A binder at this site on the Pseudomonas phage tail fiber protein has to grip a surface made almost entirely of loops. These are rich in alanine, glycine, serine and threonine, so there are few large hydrophobic side chains to bury and many backbone groups available for hydrogen bonds. The chemical problem was how to pair with those groups while still packing closely.

Target sequence: MSKLTNYAETALTNHILGKAAYTMPTTVYLALFTADPTDNGTLTAEVPASRGYARQAITSTMSTSSGGSTSQNAADINFGPCVTTSWGTVTHIGIVDSATIGAGNLLFYGPVTASKAVAVGDSLRFAPNNLTVSID

Starting nanobody (VHH): EVQLVESGGGLVQAGGSLRLSCAASGFTFSIEDMTWYRQAPGKEREWVAAIDSDGRTAYADSVKGRFTISRDNSKNTVYLQMNSLKPEDTAVYYCNVDEELESGRFSTYWGQGTQVTVSS

Here is the predicted structure of the unmutated complex.
């Protein structure tokens, strides 16, 4: 996952060029989407909160990037179980700066390696090293 | 406009009971899934219980057997009956709905929350 949203690109570009400080989020969260959120950071295709879905905190799980390398999750990231109604087919993921579904800024986004339908009773797991984040 | 108003929170001793209510308006209540979440100080908001439009229910493991979610479509209200309360149930409890805009796309709404405090 290496795509930044317009929000993140603007914030980081201005920060690097000395135009405006970007404040580091204390915690960032992995979010699941059933359609491409795009560089506009559209949240309406996120899995809805009413189905046992919650964004998962990843700041403590992701490795520190060094030497221009990537960051990967060092432990499981688990979503679910899905309850009441299916989540649909998860096609995309994103990194958001708020735990509250429907709120926050999307920072990173991208397609999953393989789309996954998540039915009632299912969970979705990212095993160690299955979430890769980089800026190219 | 969508509005969700929680009530029924308060201070209760461990082992006690509370019944939370969430009055809903501004959407077609009878077709939407309704959910309770809670957030303890310094913790992330966590899912507690859900009820779908057909009345099927689901619960987080930490509350199974103690909490019961129900709905009354004639009053546009969802309830959370909380029995055998423990100090770890202390949190702000939030009612939630995800209004479907079109297939696969939602606007997410939260109530203001109601405080539940369980003393030992």
């Amino acid at each position: 996952m290496s795509k930044l949203t317009n929000y993140a690109e603007t914030a980081l570009t201005n920060h690097i060029l000395g135009k405006a400080a970007y404040t580091m989020p204390t915690t960032v969260y992995l979010a699941l989407f059933t359609a491409d959120p795009t560089d506009n950071g559209t949240l309406t295709a996120e899995v809805p909160a009413s189905r046992g879905y919650a964004r998962q905190a990843i700041t403590s799980t992701m490795s520190t990037s060094s030497g221009g390398s990537t960051s990967q999750n060092a432990a499981d990231i688990n979503f679910g179980p899905c309850v009441t109604t299916s989540w649909g087919t998860v096609t995309h993921i994103g990194i958001v700066d708020s735990a509250t579904i429907g709120a926050g800024n999307l920072l990173f986004y991208g397609p999953v390696t393989a789309s996954k339908a998540v039915a009632v009773g299912d969970s979705l797991r990212f095993a160690p090293n299955n979430l890769t984040v980089s800026i190219d | 406009e969508v509005q969700l108003v929680e009530s029924g929170g308060g201070l209760v001793q461990a082992g006690g009971s509370l019944r939370l209510s969430c009055a809903a308006s501004g959407f077609t209540f009878s077709i939407e899934d309704m959910t309770w979440y809670r957030q303890a100080p310094g913790k992330e908001r966590e899912w507690v219980a859900a009820i779908d439009s057909d009345g099927r229910t689901a619960y987080a493991d930490s509350v199974k057997g103690r909490f019961t979610i129900s709905r009354d479509n004639s009053k546009n209200t969802v309830y959370l009956q909380m029995n055998s309360l423990k100090p770890e149930d202390t949190a702000v409890y939030y009612c939630n709905v995800d209004e479907e805009l079109e297939s696969g796309r939602f606007s997410t709404y939260w109530g203001q929350g109601t405080q539940v405090t369980v003393s030992s």

Residues are numbered sequentially along each chain, not by an antibody scheme. Every structure here was computed, and every effect came from comparing how a predictive model rated the interfaces, not from measurement.

In the starting complex, the nanobody used CDR3 and framework residues Y37, W47 and W110, with some help from CDR1, to surround the target loop running from P48 to Y53. Each mutant was built on the best design so far, the incumbent, and compared with it.

## Mutant 1: N96S

N96, in CDR3, only grazed the target's A49 and S50. Swapping it for serine was predicted to be neutral, and the starting design remained the incumbent. The shorter side chain still brushed target A49, so a marginal contact had apparently been traded for another of similar value.

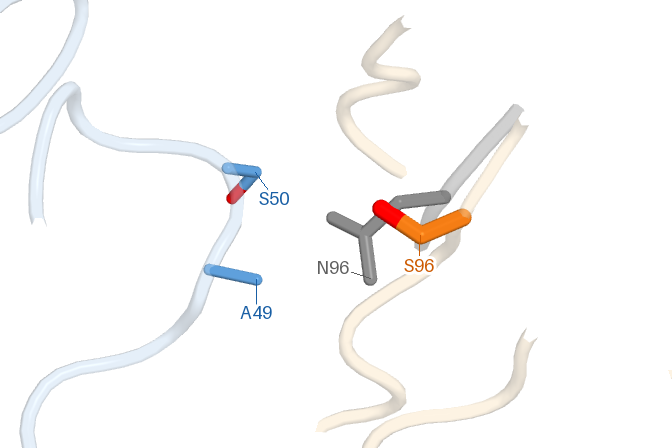
N96S beside target A49 and S50, with the old side chain in gray, the new one in orange and target residues in blue. These views use one predicted model apiece and draw its polar contacts as dashes; the description keeps to bonds found in a majority of the models.

## Mutant 2: T35I

T35, in CDR1, packed against target S50 and hydrogen-bonded to its backbone. With isoleucine there, predicted affinity decreased sharply, and the swap was dropped. The model could no longer place the nanobody with confidence. Isoleucine keeps threonine's branched shape but is larger and has no hydroxyl, so crowding or the missing hydrogen bond could have been responsible.

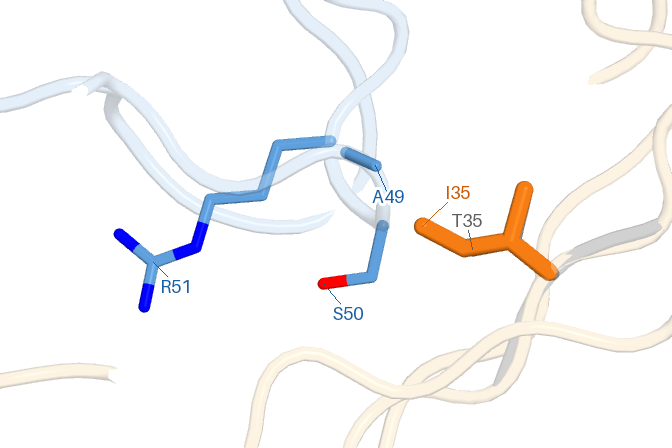
T35I laid onto the incumbent's pose, near target A49, S50 and R51.

## Mutant 3: R105E and T108N

Both swaps lay in CDR3, where R105 hydrogen-bonded to target T44 and packed against T44 and A45, while T108 rested on target I101. The mutant was expected to be a much weaker binder and was discarded. It gave no reliable pose. Reversing a charge is the more drastic chemical change, but this pair alone could not assign the blame.

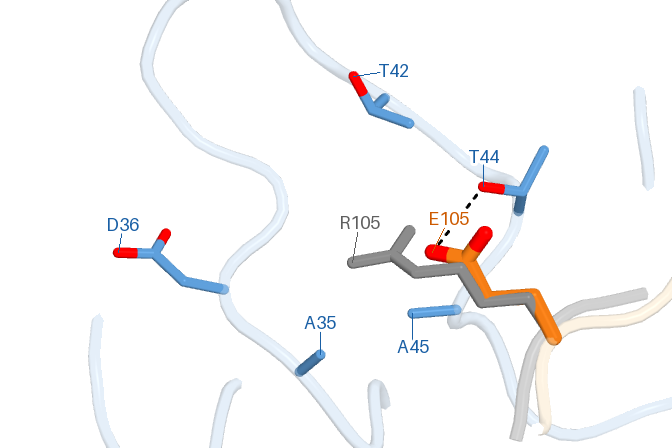
The R105E swap with target D36, T42, T44 and A45.

## Mutant 4: G104S and F106Q

In CDR3, G104 lay in glancing contact with target T34, T44 and A45. F106 made a backbone-to-backbone hydrogen bond with target T44 and packed against P48 and R51. Together the swaps were predicted to be strongly deleterious, and neither was kept. The docking became uncertain, perhaps because glutamine lacks a flat hydrophobic face, perhaps because serine restricts the loop more than glycine does.

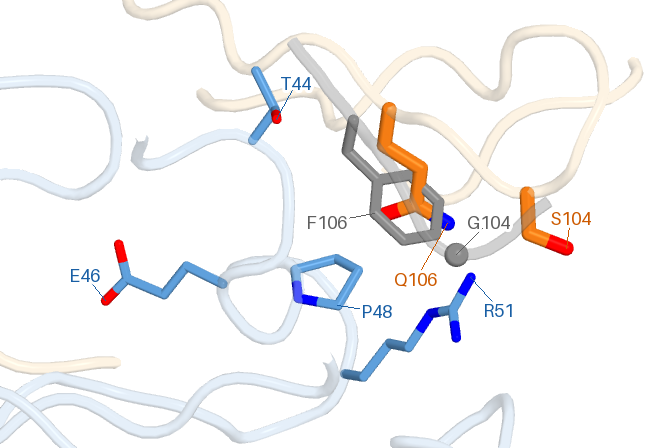
F106Q and G104S near target T44, E46, P48 and R51.

## Mutant 5: D33Q

D33, in CDR1, formed a hydrogen bond with target T85. Predicted affinity fell steeply when it became glutamine, so the incumbent stood. No dependable complex emerged. Glutamine can also hydrogen-bond, which suggested that aspartate's shorter reach or negative charge mattered here.

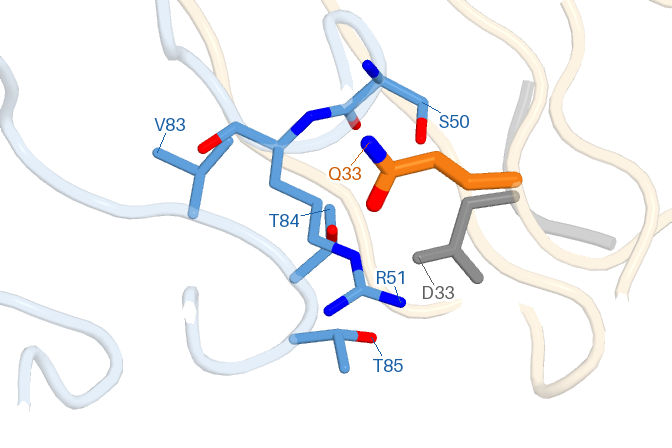
D33Q superimposed on the incumbent's pose, with target V83, T84 and T85.

## Mutant 6: F106L

This swap put leucine in place of the CDR3 ring that lay against target P48 and R51, next to the backbone bond with T44. A much weaker binder was expected, and F106 stayed. The binding mode was again unresolved. Hydrophobicity alone seemed insufficient: aromatic rings stack well against proline and arginine, and a branched aliphatic group imitates that poorly.

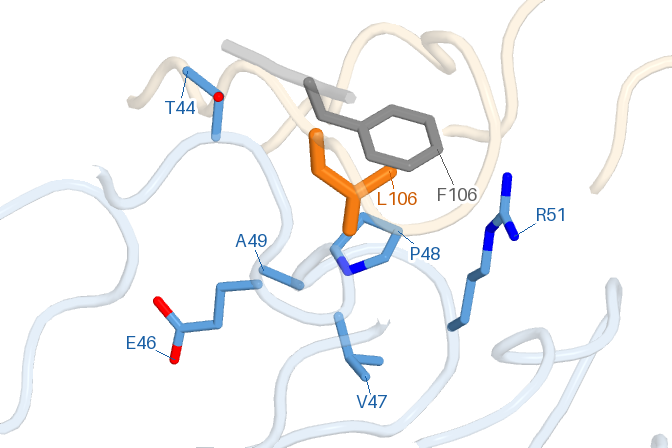
F106L placed in the incumbent's pose, near target T44, P48 and R51.

## Mutant 7: V97W and T108N

V97, in CDR3, had no persistent contact with the target, and T108 packed against target I101. The pair was predicted to be beneficial, and this mutant became the incumbent.

N108 kept the I101 contact, added packing against target G102 and hydrogen-bonded to its backbone. An amide suits an exposed peptide group, so this was a plausible source of the gain. W97 made no lasting target contact, but it could have shaped CDR3, and neither swap was tested alone. The result also showed that N108 could be accommodated, shifting suspicion in mutant 3 toward R105E.

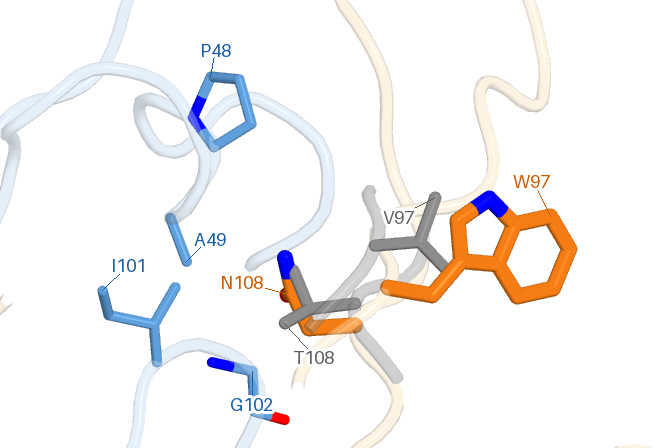
T108N and V97W with target P48, A49, I101 and G102.

## Mutant 8: G104F

Phenylalanine replaced the CDR3 glycine that had skimmed target T34, T44 and A45. Predicted affinity decreased greatly, and the swap was rejected. With no trustworthy pose to inspect, the likely explanations were that a ring did not fit so close to the target or that the loop needed glycine's backbone freedom.

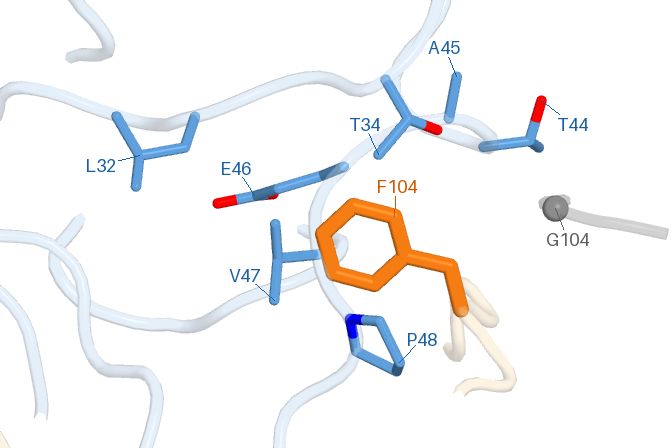
G104F overlaid on the incumbent's pose, near target T34, T44 and A45.

## Mutant 9: T35Y

In the incumbent, CDR1 residue T35 still packed against target S50, though without its earlier hydrogen bond. Tyrosine was predicted to be highly deleterious and was not adopted. The model found no convincing placement. Both replacements tried here were larger than threonine, one nonpolar and one bearing a hydroxyl, making limited space the simplest shared explanation.

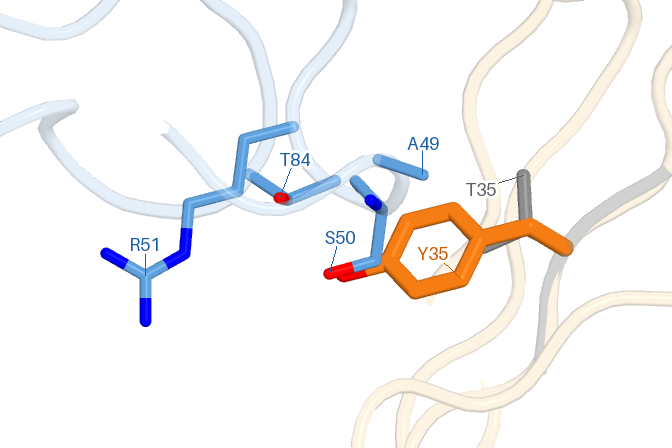
T35Y set into the incumbent's pose, beside target A49, S50, R51 and T84.

## Mutant 10: N108D

N108 packed against target I101 and G102 and bonded to the G102 backbone. The aspartate version was expected to bind far more weakly, so asparagine remained. Confidence in the pose was lost. Aspartate has nearly the same shape, but it is charged and its side chain cannot donate a hydrogen bond, which probably made it a poor neighbor for backbone carbonyls and an isoleucine.

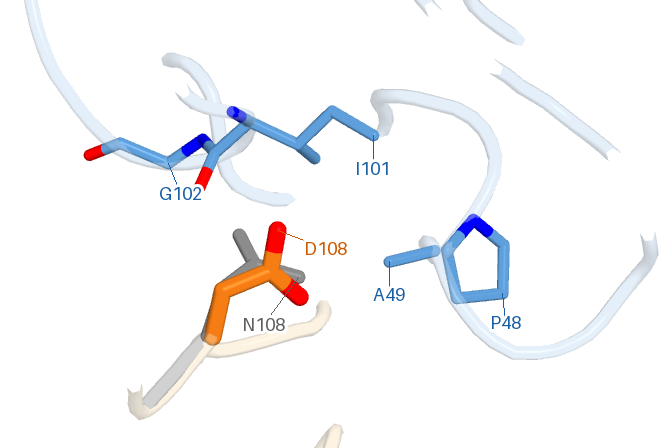
N108D laid onto the incumbent's pose, with target A49, I101 and G102.

## Mutant 11: D98H

D98, in CDR3, packed against target P48 and A49 and hydrogen-bonded to the backbones of A49 and S50. With histidine, predicted affinity increased, giving a new incumbent.

H98 retained the P48 packing and the A49 backbone bond, and it hydrogen-bonded to target S50. The framework contacts shifted too. Binder Y37 moved a backbone bond from target A49 to S50, binder E44 gained one to target A57, and binder W47 packed against target S50, while N108 lost its hold on target G102. A polar ring can both cover a proline and pair with a serine, and it may have let the whole nanobody seat better.

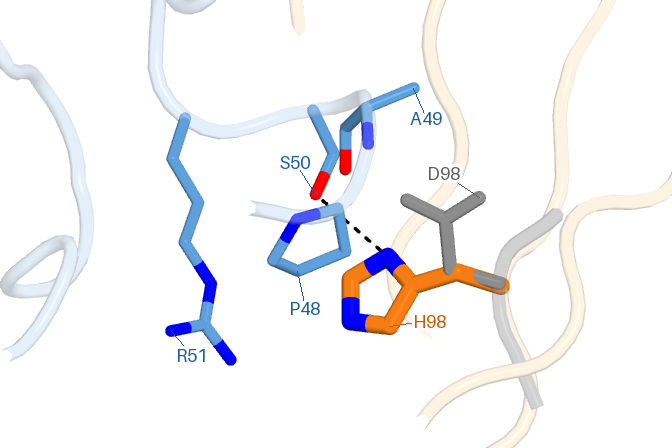
D98H against target P48, A49, S50 and R51.

## Mutant 12: H98M

Methionine took the place of the histidine that packed on target P48 and bonded to S50 and the A49 backbone. The swap was predicted to be severely deleterious, and H98 was retained. No well-defined complex resulted. Methionine offers packing but little hydrogen bonding, whereas both aspartate and histidine had engaged this loop through polar groups.

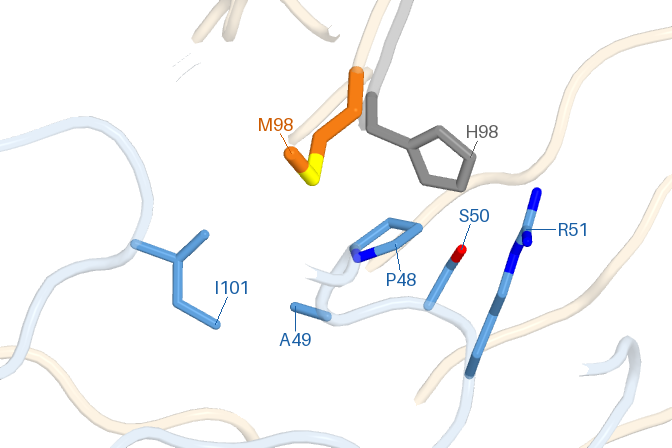
H98M near target P48, A49, S50 and I101.

## Mutant 13: R105Y and N108L

R105 was hydrogen-bonded to and packed against target T44. N108 by now bonded to the target's A49 backbone while touching I101. Predicted affinity dropped markedly with the two swaps, and both were abandoned. The pose could not be established. Tyrosine removed a flexible, charged donor and leucine removed an amide, so either could have been responsible.

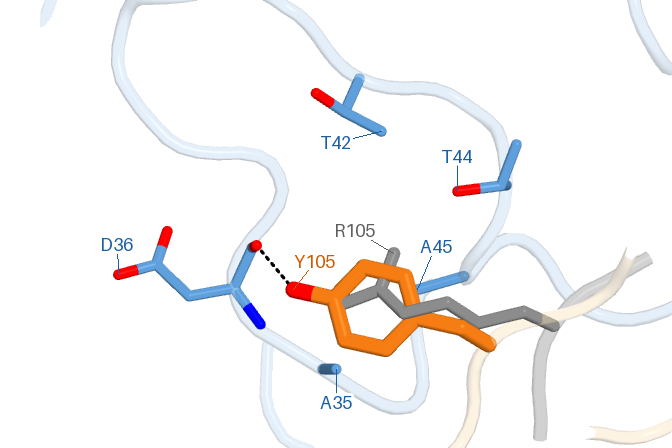
The R105Y swap with target D36, T42, T44 and A45.

## Mutant 14: N96S

The serine swap was now applied to a design carrying W97, H98 and N108, in which N96 packed against target A49. This mutant was expected to be a stronger binder and took over as the incumbent.

S96 hydrogen-bonded to the target's A49 backbone, and N108 gained packing against A49. Meanwhile H98 gave up its A49 bond and T35 lost contact with target S50. The swap had been neutral in mutant 1, so the intervening changes had probably brought the loop within reach of a short hydroxyl.

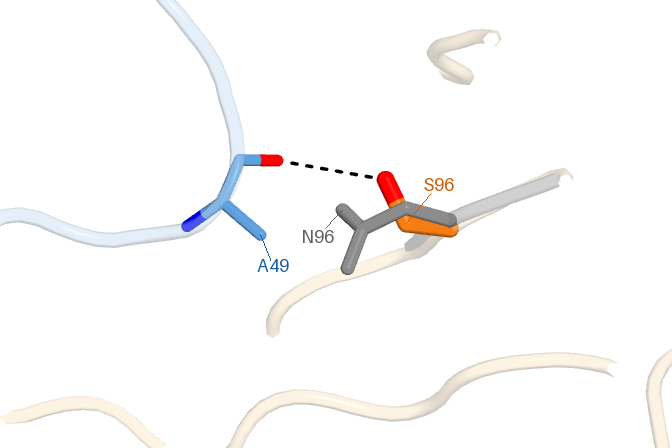
N96S next to target A49.

## Mutant 15: H98D

This swap restored the original aspartate where H98 packed on target P48 and bonded to S50. It was predicted to be strongly deleterious, and the incumbent was unchanged.

A pose was still obtained, with D98 contacting target P48, A49 and S50 much as it had at the start. Binder T35 regained target S50, N108 regained target G102, and Y37 moved its bond back to target A49. However, S96 lost its A49 backbone bond and W47 its S50 packing. Serine at 96 therefore seemed to pay off only alongside histidine, and a richer local network at 98 did not mean a better predicted interface.

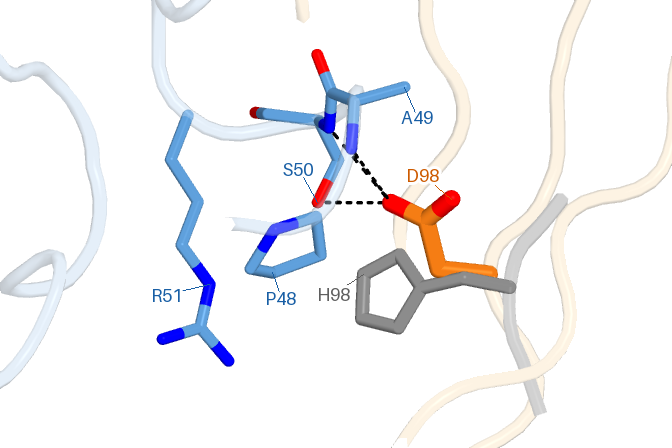
H98D with target P48, A49, S50 and R51.

## Mutant 16: R105E

Here R105, bonded to target T44 and packed against T44 and A45, was changed to glutamate on its own. A far weaker binder was expected, and arginine was kept. The model settled on no credible pose. Charge reversal alone was thus enough in this background, possibly because it removed a hydrogen-bond donor and brought an acid near target D36.

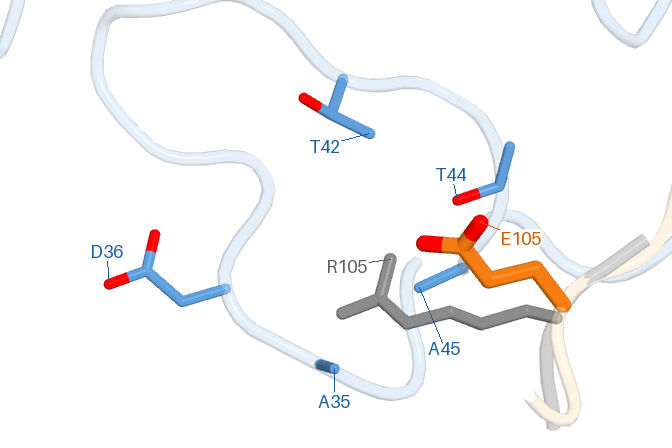
R105E superimposed on the incumbent's pose, near target D36, T42, T44 and A45.

## The resulting design

Mutant 14 was the best design overall, carrying N96S, V97W, D98H and T108N. It had a confidently modelled interface and was expected to be a much stronger binder than the starting nanobody.

Final sequence: EVQLVESGGGLVQAGGSLRLSCAASGFTFSIEDMTWYRQAPGKEREWVAAIDSDGRTAYADSVKGRFTISRDNSKNTVYLQMNSLKPEDTAVYYCSWHEELESGRFSNYWGQGTQVTVSS

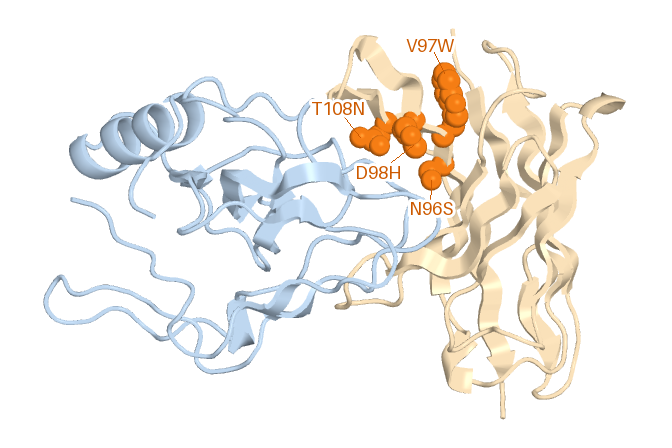
The final complex, with the target in pale blue, the nanobody in pale orange and the side chains that differ from the start as orange spheres.

## What the target wants

The predictions favored compact polar groups around the target's P48, A49 and S50: histidine at binder position 98, with serine at 96 and asparagine at 108 bonding to the A49 backbone. Tryptophan at 97 accompanied these, although its own contribution was never isolated. On the target's T44 side, they favored arginine at 105, an aromatic ring at 106 and glycine at 104.

The framework carried much of the remaining interface. Binder Y37, W47 and W110 packed around target A49, S50, G52, V83, T100 and I101, while binder E44 bonded to the target's A57 backbone and binder R45 to target T100. None of these was varied, so their importance was inferred only from contacts.

The predictions disfavored extra bulk at binder positions 35 and 104, acids at 105 and 108, leucine at 106 and glutamine at 33. At 98 they disfavored methionine, as well as a return to aspartate once S96 was present. D33 and T35 were not among the final contacts, but changing them earlier had been costly in the model, so they are best left alone until retested.